# Reshaping a nanobody's interface with ESAT-6

The starting design was a 118-residue nanobody modelled against ESAT-6, a type VII secretion system (Wss) protein from Thermomonosporaceae. The target sequence may represent just one domain of that protein.

Target sequence: MSTYPPSPGTLRSPSDPPPAGDTQRPNPEYADLYQAYQRAFESAHTLEKALDPPVRTAGDAWVGPAARGWQNDLETQRGELKKAATQILWDIYGALSKVPPFIPK

Starting nanobody: QVQLVESGGGLVQAGGSLRLSCAASGSIFSLFSMGWYRQAPGKQRDFLAVILRSGYIDYADSVKGRFTISRDNAKNTAYLQMNSLKVEDTAVYYCAAEDSSRPFLRYWGQGTQVTVSS

Backbone model:
């Protein structure tokens, strides 16, 4: 579980045509989980991008023991956030796999 | 609402290449995640690739290394470059768009046929 689960595009959307047509409707529980997964997936990647290493400043003034310490702290925080986001995504993905996307009308 | 039109399909020999295009209209393209799917006769529609609005890209294992998704927001178009094509890649190819700020709407194109001959 060190990587993110499959993207939302790998799942049936609640807006897809139901396999049994007019006799089915989207399962509201699945639809809520799908929306949560979609939003969480986008947020995890947006947050990870926002935490990219800072642009290195020109010259040596920004390179020293304090700067190295700050860069190490940032990398540790990035790792912890990725672990948390990964767990959240796998929890939602797992819940989605237990719920049918469509149910009888 | 958004309308999607796929193009670039056709007949190609195994080992060959095709580039599919998906032109979008009716909404702000840069707000959407764009994806490519395919459906072979008698099979479920399969995920191939996605490019999120954030720039994140993911591929199905079966096409990783052979297919490349990209987008050009100025032209409101997503692309699928397909290289090293195999007979099992024969399918109708669909593009899809999702707006992650809206609940669970996935818009579909009408599809373009790709046939790979041996």
């Amino acid at each position: 579980m060190s990587t993110y689960p499959p993207s939302p595009g790998t799942l049936r959307s609640p807006s897809d045509p139901p396999p049994a047509g007019d006799t089915q409707r989207p399962n509201p529980e699945y639809a809520d989980l799908y929306q949560a997964y979609q939003r969480a997936f986008e947020s995890a990647h947006t947050l990870e991008k926002a935490l990219d290493p800072p642009v290195r400043t020109a010259g040596d003034a920004w390179v020293g023991p304090a700067a190295r310490g700050w860069q190490n702290d940032l990398e540790t925080q990035r790792g912890e956030l990725k672990k948390a986001a990964t767990q959240i995504l796998w929890d939602i993905y797992g819940a989605l796999s237990k719920v049918p996307p469509f149910i009888p009308k | 609402q958004v309308q999607l039109v796929e193009s670039g399909g056709g007949l190609v020999q195994a080992g060959g290449s095709l580039r599919l295009s998906c032109a979008a209209s009716g909404s702000i393209f840069s707000l959407f995640s764009m994806g490519w799917y395919r459906q072979a006769p008698g099979k479920q529609r399969d995920f191939l690739a996605v490019i999120l609005r954030s720039g994140y890209i993911d591929y199905a294992d079966s096409v990783k290394g052979r297919f490349t998704i990209s987008r050009d927001n100025a032209k409101n178009t997503a692309y699928l470059q397909m290289n090293s094509l195999k007979v099992e890649d024969t399918a109708v190819y669909y593009c899809a768009a999702e707006d992650s700020s809206r609940p669970f709407l996935r818009y579909w194109g009408q599809g373009t046929q790709v046939t790979v001959s041996s």

Residues are numbered sequentially along each chain, without an antibody numbering scheme. The nanobody's CDR2 loop lay against the target helix bearing F41, E42, H45 and K49, while its framework residues Y37 and F47 met a short target helix around G9. CDR3 reached both the target's helical Y34 and its loop from L11 to D16.

All structures and binding effects described here were computed, and only experiments could confirm them.

## 1. R106Q

Glutamine replaced R106 in CDR3. The arginine had hydrogen-bonded to the target's Y34 and the backbone of P8 and L11, rested against S13, bonded through its own backbone to S15, and formed a salt bridge with D16.

Following R106Q, the nanobody was predicted to bind far less tightly than the starting design, which was retained. No reliable binding pose emerged. Shorter and uncharged, glutamine probably could not tie those parts of the target together.

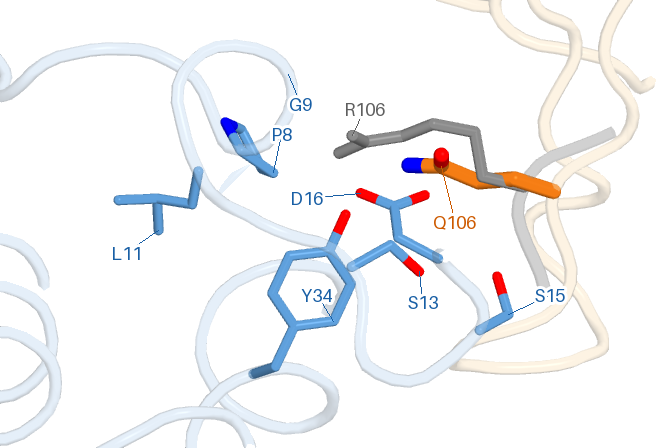
R106Q overlaid on the earlier pose, with the old side chain gray, the new one orange and target residues, including P8, L11, D16 and Y34, blue. These views use one predicted model apiece and draw its polar contacts as dashes; only those that persist from model to model count as bonds in the text.

## 2. P103G

P103 in CDR3, which had rested against target Q35, became glycine. The variant's predicted affinity rose above that of the start, making it the best design so far.

G103 only grazed target Q35 and Q38, so new contacts did not explain the gain. Proline restricts the backbone, and removing it may have let CDR3 settle more comfortably.

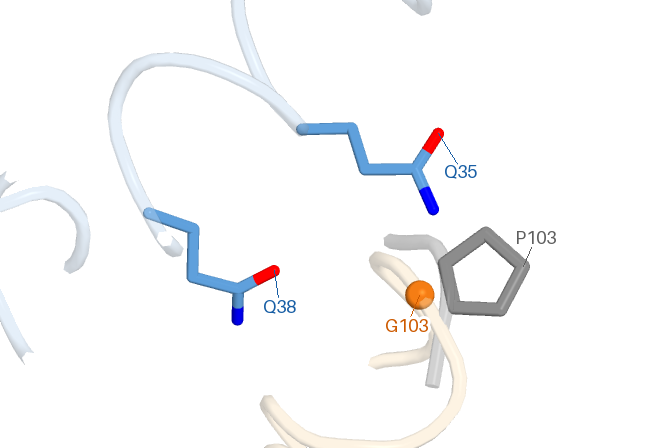
P103G beside target Q35 and Q38.

## 3. R106E

With P103G carried forward, glutamate replaced binder R106, the link to target D16, Y34 and the nearby backbone. R106E seemed to diminish modelled affinity severely and was dropped.

The variant could not be placed on the target with confidence. Glutamate cannot donate arginine's side-chain hydrogen bonds, and its negative charge would probably repel target D16.

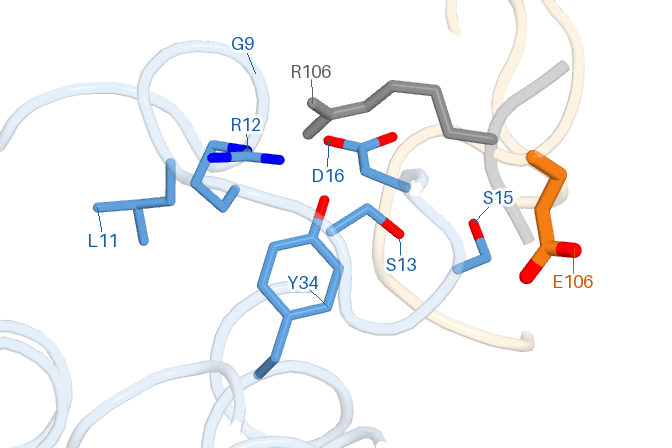
R106E overlaid on the earlier pose near target L11, D16 and Y34.

## 4. R106K

Lysine took the place of binder R106, which had combined its bridge to target D16 with hydrogen bonds to P8, L11 and Y34. The variant was expected to bind far less avidly than the best design so far, and arginine stayed.

K106 still touched target S13 and paired with D16, but the other bonds vanished, as did those from binder F104 to target S13 and binder W108 to target D16. New bonds from binder R53 and S54 to target E42 did not compensate. Positive charge alone appeared insufficient: arginine's flat guanidinium group can donate hydrogen bonds across a wider span than lysine's amine.

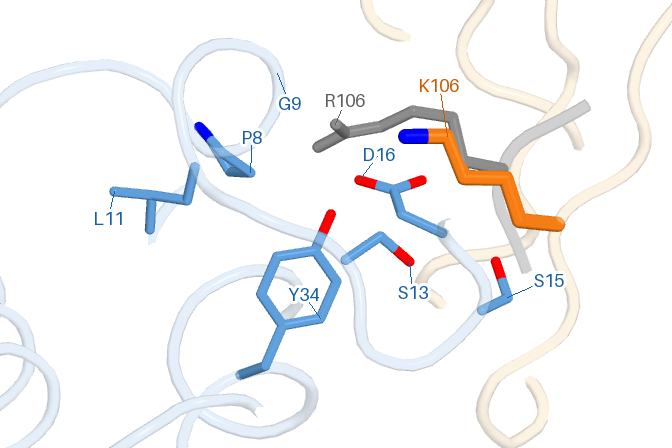
R106K among target P8, L11, S13, D16 and Y34.

## 5. R106L

Binder R106, which had lain against target S13 amid its polar contacts, became leucine. The computed effect on binding was strongly unfavorable, and the substitution was discarded.

No dependable pose was found. A hydrocarbon side chain presumably had little to offer a site lined with backbone carbonyls and an aspartate.

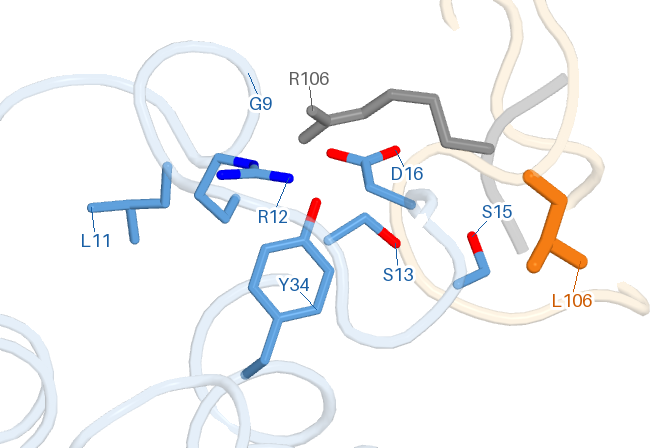
R106L overlaid on the earlier pose near target S13, D16 and Y34.

## 6. L105R

Arginine replaced L105 in CDR3, which had only brushed target S15. For L105R, the prediction was favorable for binding, and P103G/L105R became the best design so far.

R105 made equally faint contact with S15, leaving the gain unexplained by contacts. A flexible, charged side chain may simply have suited this edge of the interface.

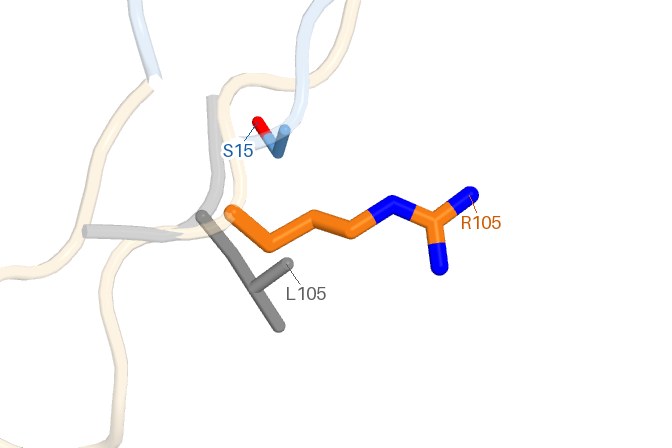
L105R beside target S15.

## 7. Y56N

Y56 in CDR2, which had nestled against target Y4, F41 and H45, became asparagine. Following Y56N, the nanobody was predicted to bind less tightly, so tyrosine was kept.

N56 touched and hydrogen-bonded to target H45, which binder L52 now also contacted, but it did not reach target Y4 or F41. The new bond probably could not repay the loss of a broad aromatic surface.

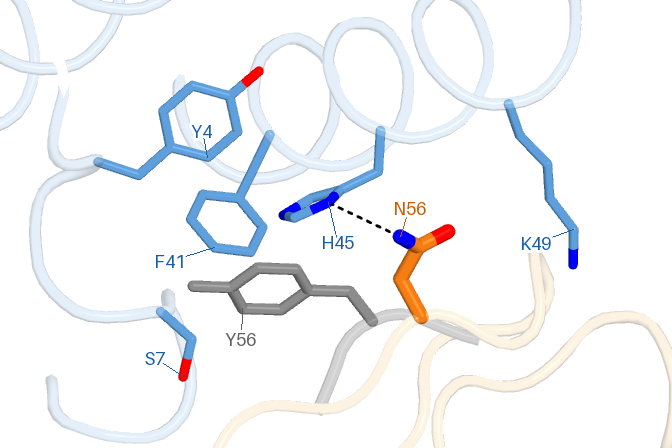
Y56N near target Y4, F41 and H45.

## 8. F104Y

Tyrosine replaced F104 in CDR3, which had leaned on target Y34 and bonded through its backbone to S13 and S15. Predicted affinity stayed about level with the best design so far, and F104Y was not adopted.

Y104 touched target P14, S15, A31 and Y34, keeping the backbone bond to S13 but losing that to S15. Wider contact may have merely offset the lost bond.

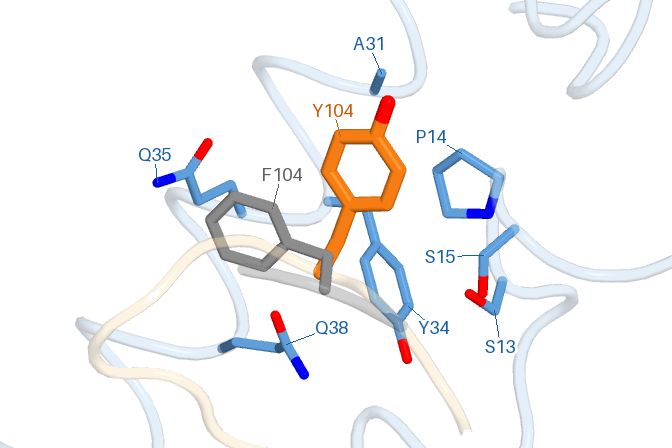
F104Y among target S13, P14, S15, A31 and Y34.

## 9. L52P

L52 in CDR2, which had sat against target F41 and E42, became proline. L52P seemed to diminish computed affinity and was set aside.

P52 had no consistent contact with the target, and binder S33 lost its hydrogen bond to target E42. Proline probably removed useful hydrophobic reach and may also have distorted CDR2.

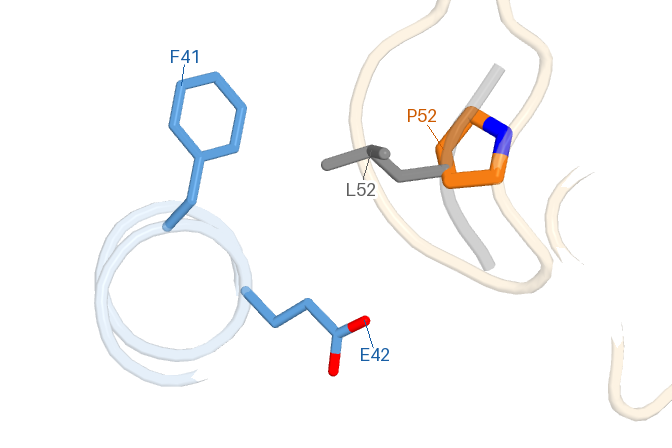
L52P near target F41 and E42.

## 10. R106I

Isoleucine replaced binder R106, the partner of target P8, L11, S13, S15, D16 and Y34. The variant was expected to bind far less avidly than the best design so far and was rejected.

Its placement on the target was uncertain. As with leucine, nonpolar bulk apparently could not stand in for a hydrogen-bond network.

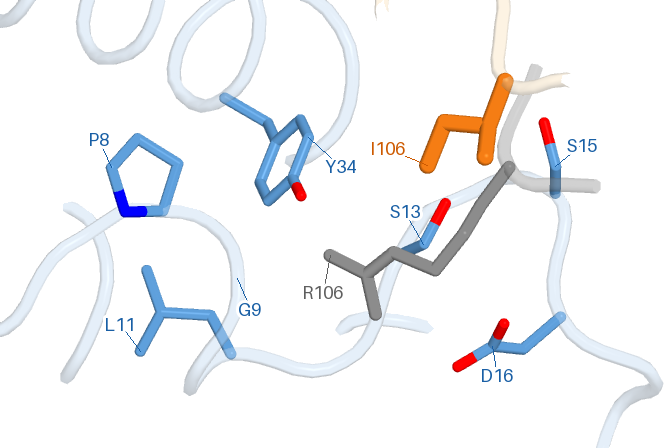
R106I with target P8, L11, D16 and Y34.

## 11. R105W

Binder R105, in only glancing contact with target S15, became tryptophan. The modelled effect on binding was strongly unfavorable, so R105 remained.

There was no trustworthy pose to show why. Leucine and arginine had both been accommodated, suggesting that the rigid, bulky indole disturbed CDR3.

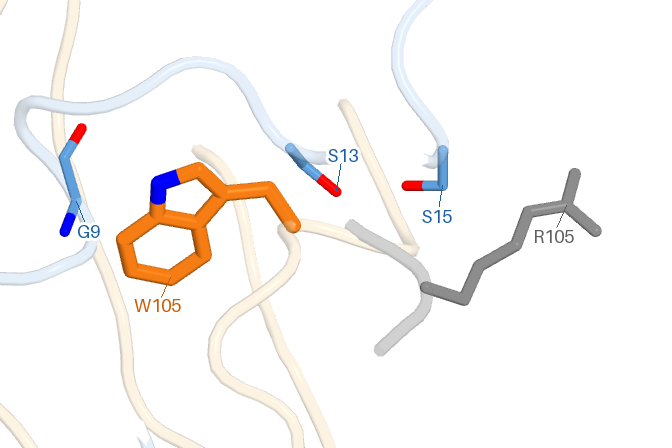
R105W overlaid on the earlier pose near target G9, S13 and S15.

## 12. S54L

Leucine replaced S54 in CDR2, which had touched and hydrogen-bonded to target H45 while its backbone bonded to K49. For S54L, the prediction was neutral for binding, and serine stayed.

L54 kept only the backbone bond to target K49, and the bond from binder S33 to target E42 disappeared. These serine hydrogen bonds may have added little because water can satisfy the same groups.

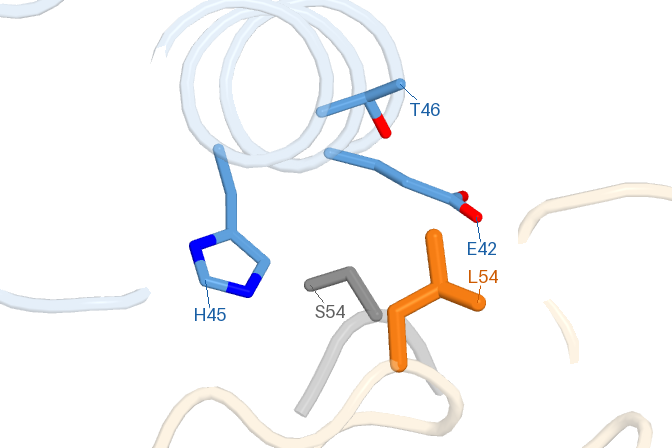
S54L near target E42, H45 and T46.

## 13. F104S

Binder F104, with its ring against target Y34 and its backbone bonded to S13 and S15, became serine. Following F104S, the nanobody was predicted to bind about as tightly as the best design so far, which remained unchanged.

S104 lost those backbone bonds but still touched target Y34 and hydrogen-bonded to Q38. Together with F104Y, this suggested a position tolerant of quite different sizes.

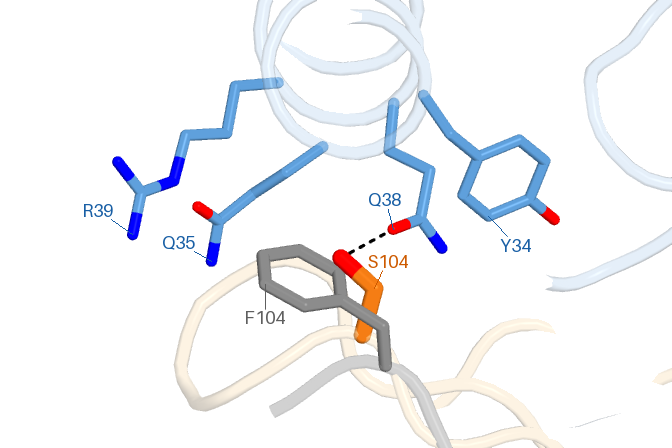
F104S near target Y34 and Q38.

## 14. Y56A

Alanine replaced binder Y56, whose ring had met target Y4, F41 and H45. Predicted affinity sank below the best design so far, and Y56A was dropped.

A56 reached only H45. Binder L52 gained contact with target H45, and the backbones of binder S100 and S101 bonded to target R39, but these apparently could not replace the aromatic packing.

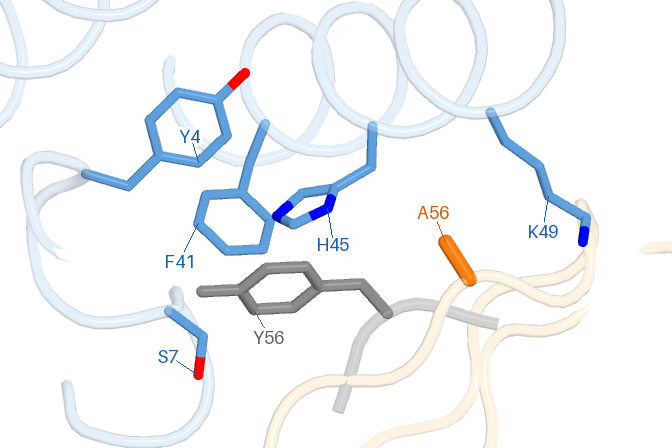
Y56A near target Y4, F41 and H45.

## 15. S33L

S33 in CDR1, which had hydrogen-bonded to target E42, became leucine. S33L seemed to enhance modelled affinity and joined P103G/L105R in the best design so far.

L33 rested against target P8, and neighboring binder F32 gained contact with target P8, Q38 and E42. Meanwhile, binder S100 lost target Q38, and binder F104 lost target S13 and Y34. Burying the target's proline ring under nonpolar CDR1 side chains probably outweighed those losses.

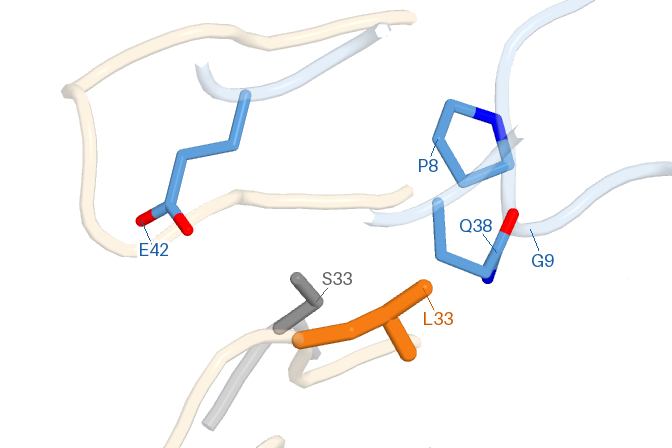
S33L among target P8, Q38 and E42.

## 16. V50P

Proline replaced V50 in CDR2, which had lain against target G9. The variant was expected to bind less avidly than the best design so far and was not kept.

P50 still touched G9, but its neighbors shifted. Binder L33 moved from target P8 to G9, binder L52 lost P8 and binder F47 lost G9, while binder D58 gained contacts with target T10 and the S7 backbone. Proline may have bent the strand and loosened the packing around target P8.

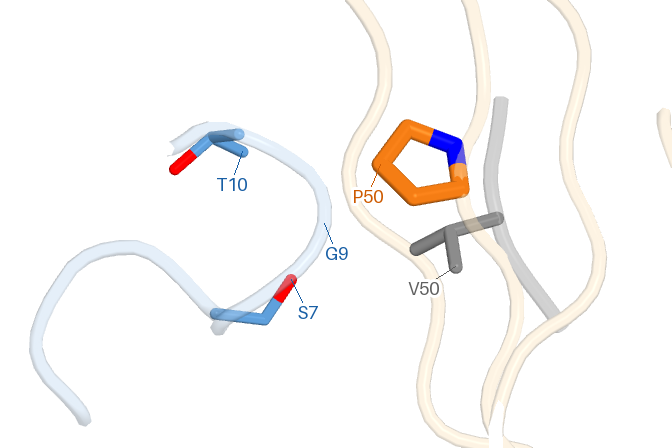
V50P near target S7, G9 and T10.

## 17. G103T

Binder G103, which had just skimmed target Q35, became threonine. The computed effect on binding was negligible, and glycine was retained.

T103 also skimmed Q35, while binder Y56 lost contact with target S7. Since threonine served about as well, the gain in round 2 probably owed more to removing proline than to glycine itself.

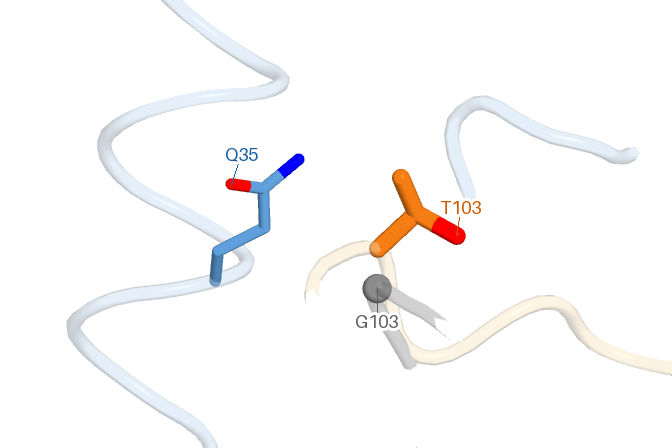
G103T beside target Q35.

## 18. Y56L

Leucine replaced binder Y56, which by then contacted target Y4, S7, F41 and H45. For Y56L, the prediction was unfavorable for binding, and tyrosine stayed.

L56 held target F41 and H45 but missed Y4 and S7. Like asparagine and alanine, it seemed to lack the reach to span the target's helix and N-terminal segment.

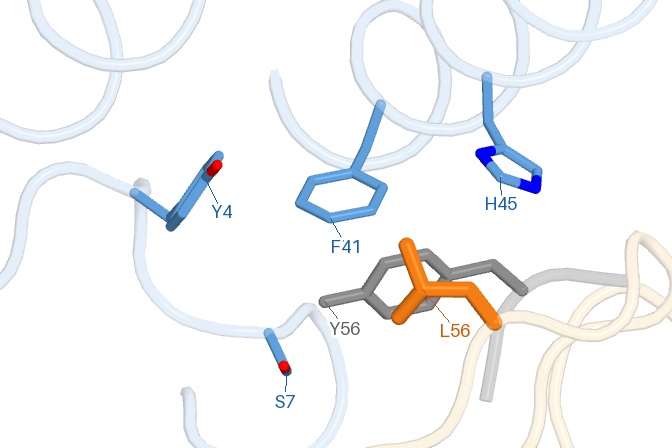
Y56L near target Y4, S7, F41 and H45.

## 19. L33I

Binder L33, which had rested on target P8, became isoleucine. Following L33I, the nanobody was predicted to bind less tightly, so leucine was kept.

I33 touched target E42 instead, and binder F32 lost target P8, Q38 and E42, although binder R106 regained a salt bridge with target D16. Branching closer to the backbone probably prevented the CDR1 arrangement that leucine had supported.

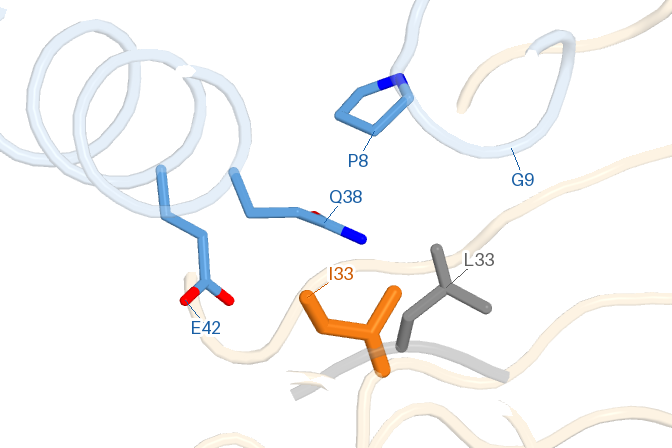
L33I among target P8, Q38 and E42.

## The resulting design

The best design overall carried S33L/P103G/L105R. It was predicted to bind far better than the start, with a confidently modelled interface.

Final nanobody: QVQLVESGGGLVQAGGSLRLSCAASGSIFSLFLMGWYRQAPGKQRDFLAVILRSGYIDYADSVKGRFTISRDNAKNTAYLQMNSLKVEDTAVYYCAAEDSSRGFRRYWGQGTQVTVSS

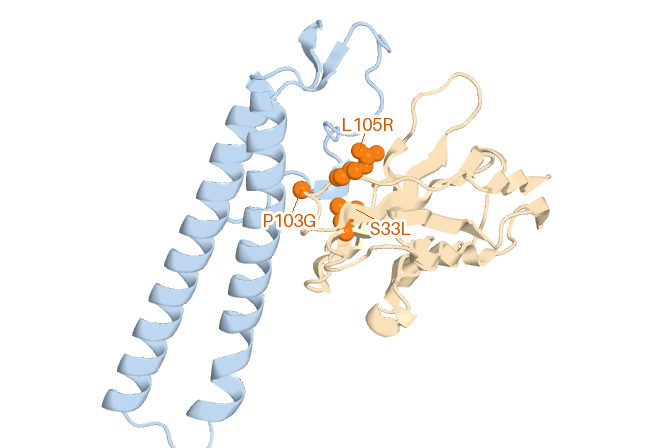
The whole final complex, with the target pale blue, the binder pale orange and the S33L/P103G/L105R side chains as orange spheres.

## What this target wanted from a binder

Above all, the predictions favored arginine at binder position 106, hydrogen-bonding to target Y34 and the backbone of P8 and L11. Those bonds appeared more important than its salt bridge to target D16, which lysine preserved and the final design lacked.

They also favored well-shaped packing: leucine at binder position 33, alongside F32, over target P8; leucine at 52 against target P8 and F41; and tyrosine at 56 spanning target Y4, S7, F41 and H45. At the interface's edge, glycine or threonine suited binder position 103 and arginine suited 105, while 54 and 104 tolerated the alternatives tried.

The binder changes to avoid, according to the predictions, were replacing R106, shrinking Y56, swapping L33 for isoleucine, and placing tryptophan at 105 or proline at 50, 52 or 103.